The target was TusC, a subunit of a sulfurtransferase complex from a gammaproteobacterium. Its site combined helices, loops and strand residues into a hydrophobic patch bordered by acidic side chains.

The target sequence was: MANQMQKDENQKILTFVSRTAPYGSNRPQLCLDAALAAAVFGQDVNLVFLGDGVLQLIKDQAPQAISSKPLSSTLETLDLYGIKNIYIDQDSMTKNHLLAEDLVLDGRPAGKEVLSELFENSSAVFNL

The starting antibody Fv was: VH: EVQLVQSGAEVKKPGSSVKVSCKASGYTFSDSLISWVRQAPGQGLEWMGVIRLSKDRTNYAQKFQGRVTITADESTSTAYMELSSLRSEDTAVYYCARADLSYYSVLDYWGQGTLVTVSS VL: NFMLTQPHSVSESPGKTVTISCTRSSGRILADYVQWYQQRPGSAPTTVIYENSKRPSGVPDRFSGSIDSSSNSASLTISGLKTEDEADYYCQSNENLSTHFVFGGGTKLTVL

Binder residues are marked HC (heavy chain) or LC (light chain) and numbered sequentially along each chain; unmarked residues belong to the target. All structures and outcomes were computed, not measured.

The first mutant, HC Ser102→Glu/LC Asn96→Ser, replaced a serine hydrogen-bonded to His97 and an asparagine that grazed Ala100 and Pro109. It was predicted to bind about as favorably as the starting design, which was retained. The glutamate packed against His97 and the new serine against Pro109, perhaps offsetting lost contacts with Ile88, Gln90 and Asp91.

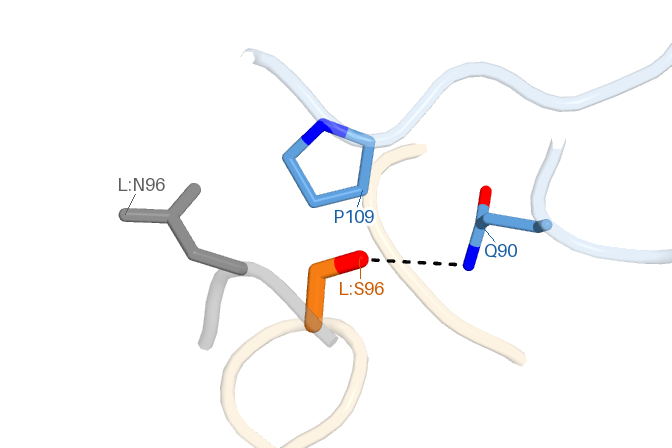
LC Asn96→Ser is shown near Gln90 and Pro109, with the old side chain gray, the new one orange and target residues blue. Throughout, dashed lines are the polar contacts of just the one model drawn; only those that persist from model to model count as bonds in the text.

LC Leu97→Tyr altered a leucine that lay against Ile88, Gln90, Met93, Ala100 and Pro109 and shared a backbone hydrogen bond with Ala100. Predicted binding was essentially unchanged, and the replacement was dropped. Tyrosine preserved these contacts and added hydrogen bonds to the backbone of Ile88, Gln90 and Ala110, which may only have repaid the cost of burying its hydroxyl.

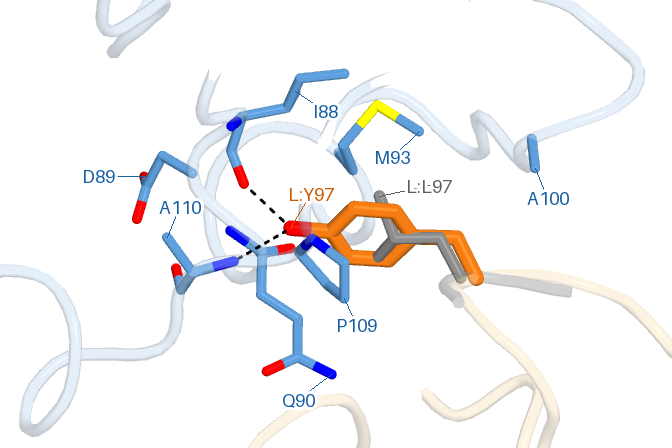
LC Leu97→Tyr is shown among Ile88, Gln90, Met93, Ala100, Pro109 and Ala110.

LC Tyr33→His/LC Leu97→Phe changed the same leucine along with a tyrosine that touched Gln90 and hydrogen-bonded to Asp91. The computed verdict was an improved binder, and both replacements were carried forward. Phenylalanine extended the leucine's contacts to Leu99, whereas histidine only brushed Gln90 and LC Arg28 lost its salt bridge to Glu117. Fuller hydrophobic packing plausibly outweighed these losses, although this mutant did not separate the replacements.

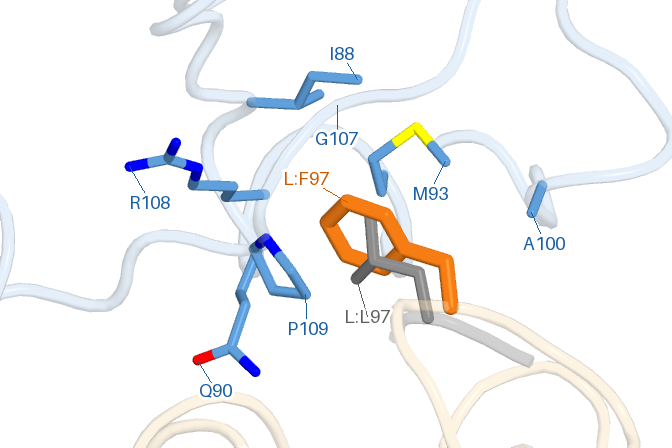
LC Leu97→Phe is shown among Ile88, Gln90, Met93, Ala100 and Pro109.

HC Leu101→Tyr/LC Asp32→Arg replaced a leucine resting on His97 and an aspartate in marginal contact with Gln90. In the modelled complex it bound far less favorably than the best design so far, and it was discarded. No reliable pose emerged, so contacts could not explain the loss.

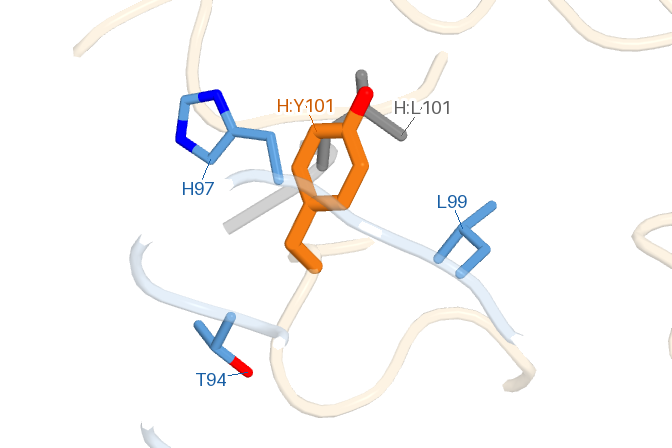
HC Leu101→Tyr is shown with Thr94, His97 and Leu99.

HC Ser102→Asp exchanged the serine hydrogen-bonded to His97 for a short acidic residue. Predicted binding was reduced, and serine stayed. Aspartate still bonded to His97, but HC Tyr104 lost contact with Thr94 and LC Phe97 with Ile88. Since glutamate had been tolerated in a double mutant, altered geometry seemed a likelier cause than charge alone.

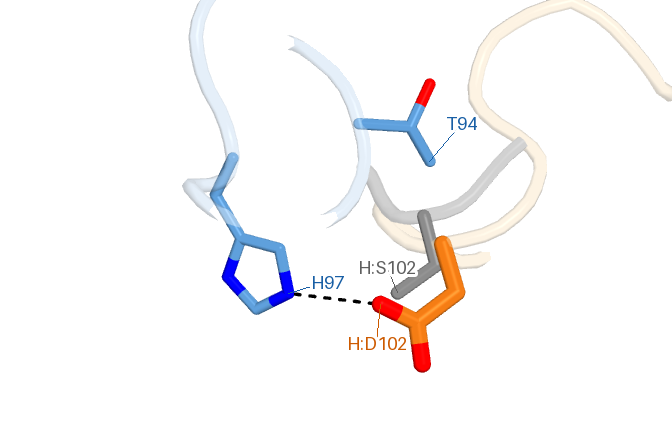
HC Ser102→Asp is shown beside Thr94 and His97.

HC Ser105→Tyr/LC Asp32→Asn changed a serine with no stable target contact and the aspartate that grazed Gln90. The prediction was an improved binder, which became the best design so far. The tyrosine packed against and hydrogen-bonded to Gln90, while the asparagine lightly touched Pro109. HC Tyr104 also engaged Leu98, and LC Arg28 regained Glu117. Either the added aromatic surface or the removal of negative charge near an acidic site could have helped.

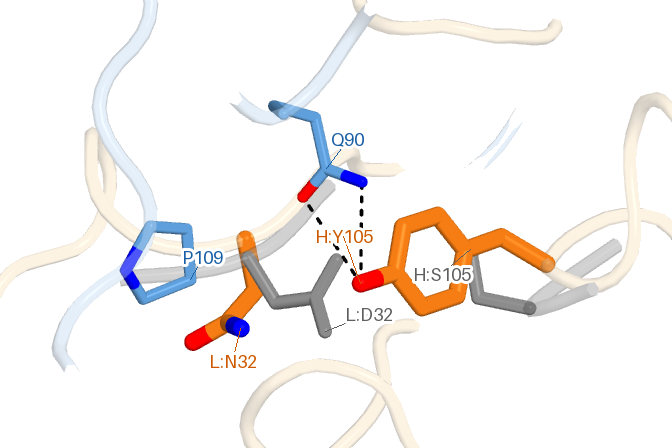
HC Ser105→Tyr/LC Asp32→Asn is shown with Gln90 and Pro109.

LC Phe97→Leu restored the original residue where the ring contacted Ile88, Gln90, Met93, Leu99, Ala100, Arg108 and Pro109. This mutant was predicted to bind far less favorably, so phenylalanine remained. Leucine no longer reached Gln90, Leu99 or Arg108, and HC contacts around His97 rearranged. This single replacement suggested that the ring filled the patch more completely than leucine could.

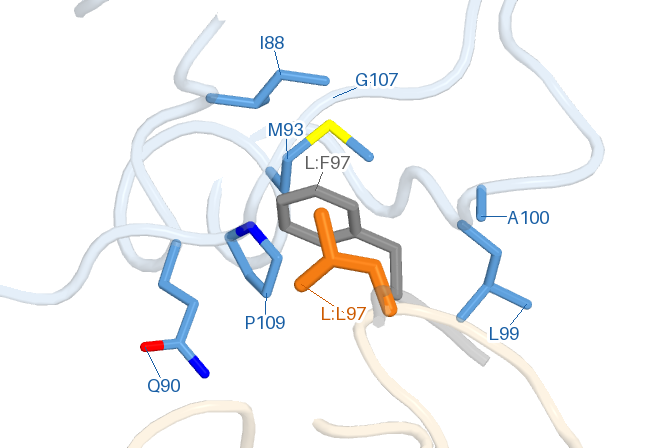
LC Phe97→Leu is shown among Ile88, Gln90, Met93, Leu99, Ala100 and Pro109.

LC Ala31→Phe/LC Phe97→Val enlarged an alanine at the edge of Pro109 and shortened the residue covering the hydrophobic patch. Computed binding was greatly reduced, and neither replacement was kept. The pose was too uncertain to assign contacts; an underfilled patch was plausible, but crowding by the new ring could not be excluded.

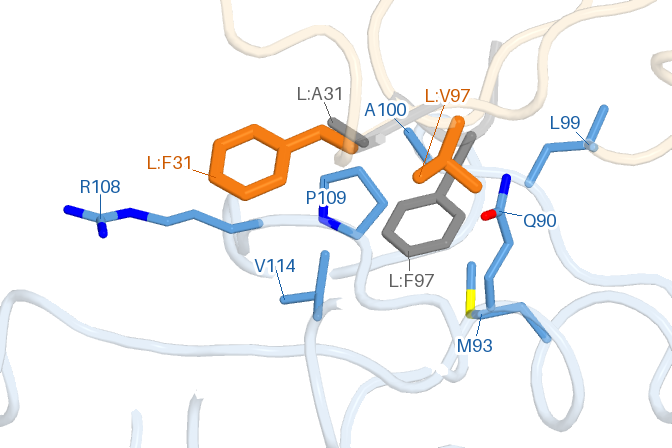
LC Ala31→Phe/LC Phe97→Val is shown with Met93, Leu99, Pro109 and Val114.

LC Arg28→Ile removed the arginine paired with Glu117. In the modelled complex it bound about as favorably as the best design so far, and it was not adopted. Isoleucine packed against Arg108 and LC Asn96 engaged Gly107, possibly compensating for the salt bridge and for lost HC hydrogen bonds to Leu98 and Gln90.

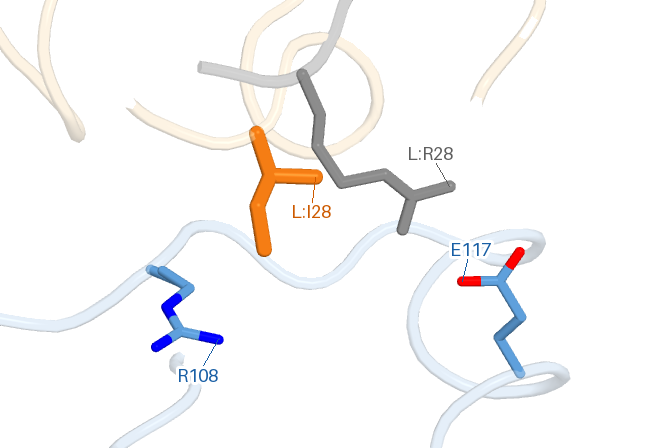
LC Arg28→Ile is shown with Arg108 and Glu117.

HC Leu101→Phe replaced the leucine lying against His97. Predicted binding improved, and the replacement was carried forward. Phenylalanine packed against His97 and hydrogen-bonded to it through its own backbone, while HC Tyr104 gained contact with His97 and HC Tyr105 with Leu99. This aromatic packing apparently outweighed losses that included the HC Arg57 salt bridge to Glu101 and the HC Ser102 bond to His97. The earlier tyrosine mutant may therefore have suffered from its hydroxyl or its accompanying arginine rather than from ring size.

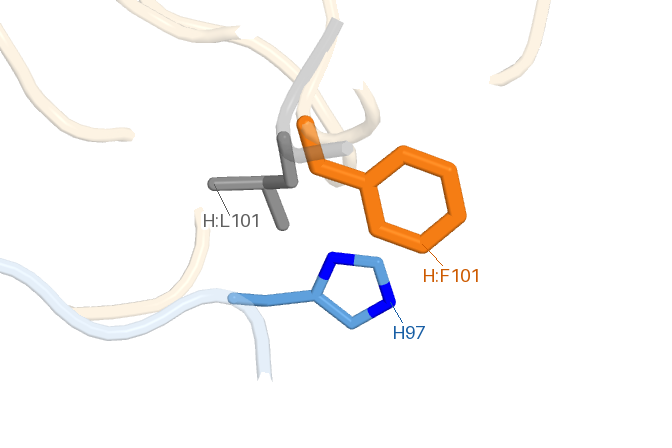
HC Leu101→Phe is shown beside His97.

HC Phe101→Leu/LC Asn96→Ser withdrew that ring from His97 and shortened an asparagine now packed against Pro109. The computed verdict was a severely impaired binder, which was set aside. Leucine touched His97 without the backbone bond, while serine kept Pro109 and bonded to Gln90. Elsewhere, HC Tyr105 lost Leu99 and LC Arg28 lost Glu117. Earlier mutants pointed to the missing ring, though the serine may have contributed.

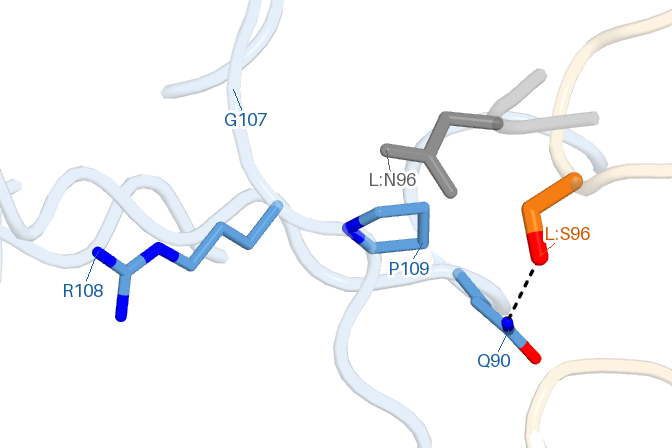
LC Asn96→Ser is shown with Gln90, Gly107, Arg108 and Pro109.

LC Phe97→Ile put a β-branched side chain in place of the ring spanning Ile88, Met93, Leu99 and their neighbors. It was predicted to bind far less favorably and was rejected. No dependable pose was obtained, but the result implied that hydrophobicity without the ring's size and shape was insufficient.

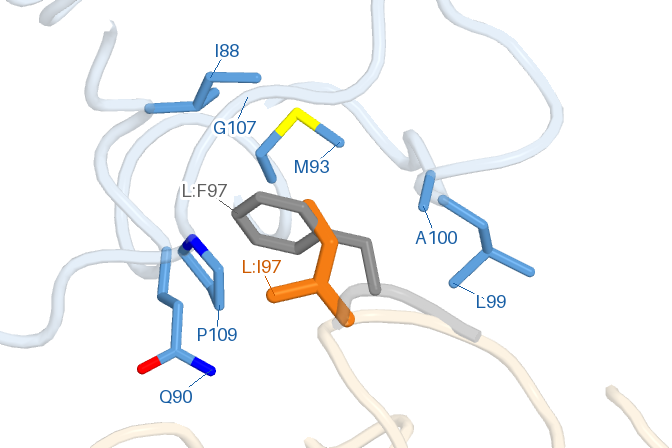
LC Phe97→Ile is shown among Ile88, Met93, Leu99, Ala100 and Pro109.

LC Leu30→Phe enlarged a leucine that only skimmed Glu113, Val114 and Glu117. Predicted binding stayed about the same, and leucine was retained. The ring settled against Glu113 and Val114, but this partly charged helical surface probably offered little reward for extra hydrophobic bulk.

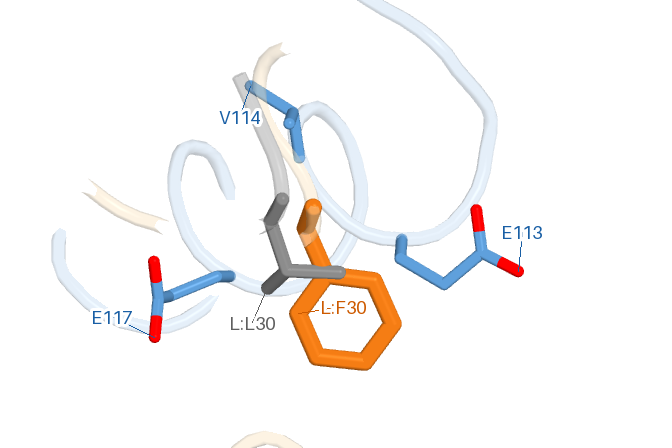
LC Leu30→Phe is shown beside Glu113, Val114 and Glu117.

HC Arg57→His/LC Phe97→Val changed an arginine that touched Glu101 and lay near the like-charged Lys59, together with the ring on the hydrophobic patch. The prediction was a much poorer binder, and the mutant was dropped. Its pose was unresolved. Valine was the likelier cause, given the other aliphatic replacements there, but the histidine was never tested alone.

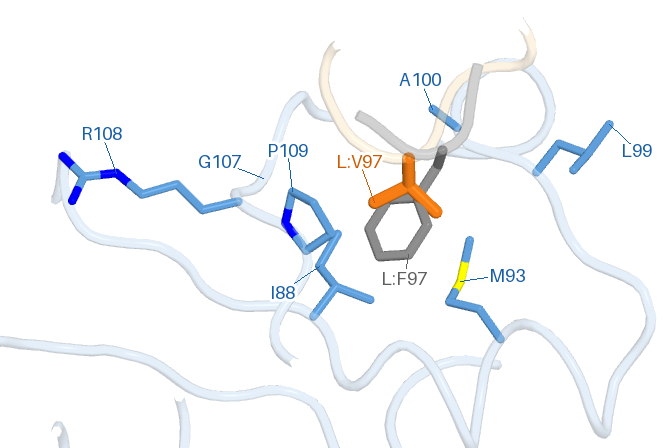
LC Phe97→Val is shown among Ile88, Met93, Leu99, Ala100 and Pro109.

HC Arg52→Lys/LC Arg28→Tyr replaced two arginines. The first formed salt bridges with Glu101 and Asp102, bonded to the His97 backbone and lay against Leu99; the second paired with Glu117. Modelled binding was far less favorable, and both arginines stayed. No trustworthy pose emerged. Because LC Arg28 had tolerated isoleucine, suspicion fell on lysine, which cannot reproduce the broad hydrogen bonding of a guanidinium group, although the tyrosine was not ruled out.

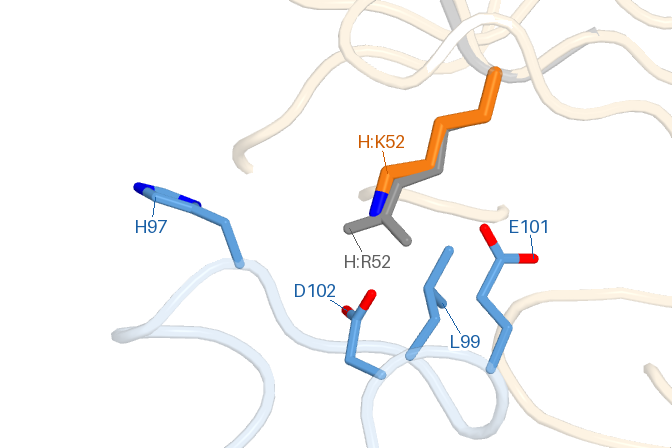
HC Arg52→Lys is shown laid onto the earlier design's pose, with His97, Leu99, Glu101 and Asp102.

The best design overall carried HC Leu101→Phe/HC Ser105→Tyr/LC Asp32→Asn/LC Tyr33→His/LC Leu97→Phe. It had a confidently modelled interface and was predicted to bind far better than the starting Fv.

Its sequence was: VH: EVQLVQSGAEVKKPGSSVKVSCKASGYTFSDSLISWVRQAPGQGLEWMGVIRLSKDRTNYAQKFQGRVTITADESTSTAYMELSSLRSEDTAVYYCARADFSYYYVLDYWGQGTLVTVSS VL: NFMLTQPHSVSESPGKTVTISCTRSSGRILANHVQWYQQRPGSAPTTVIYENSKRPSGVPDRFSGSIDSSSNSASLTISGLKTEDEADYYCQSNENFSTHFVFGGGTKLTVL

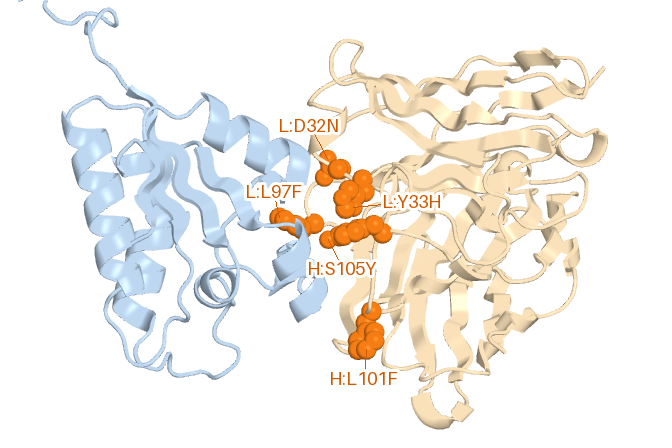
The final complex is shown with the target pale blue, the binder pale orange and side chains differing from the start as orange spheres.

Taken together, the predictions favored phenylalanine at LC position 97, covering Ile88, Met93, Leu99, Ala100 and Pro109, and at HC position 101, against His97. HC Tyr104 and HC Tyr105 extended this aromatic surface over Leu99, although the latter was tested only alongside neutral LC Asn32. More tentatively, the predictions favored keeping HC Arg52 opposite Glu101 and Asp102. The hydrophobic replacements tried singly at LC positions 28 and 30 made little difference, and tyrosine at LC position 97 gained nothing over leucine despite its extra hydrogen bonds. The changes to avoid were aliphatic residues at LC position 97, a return to leucine at HC position 101, and aspartate at HC position 102.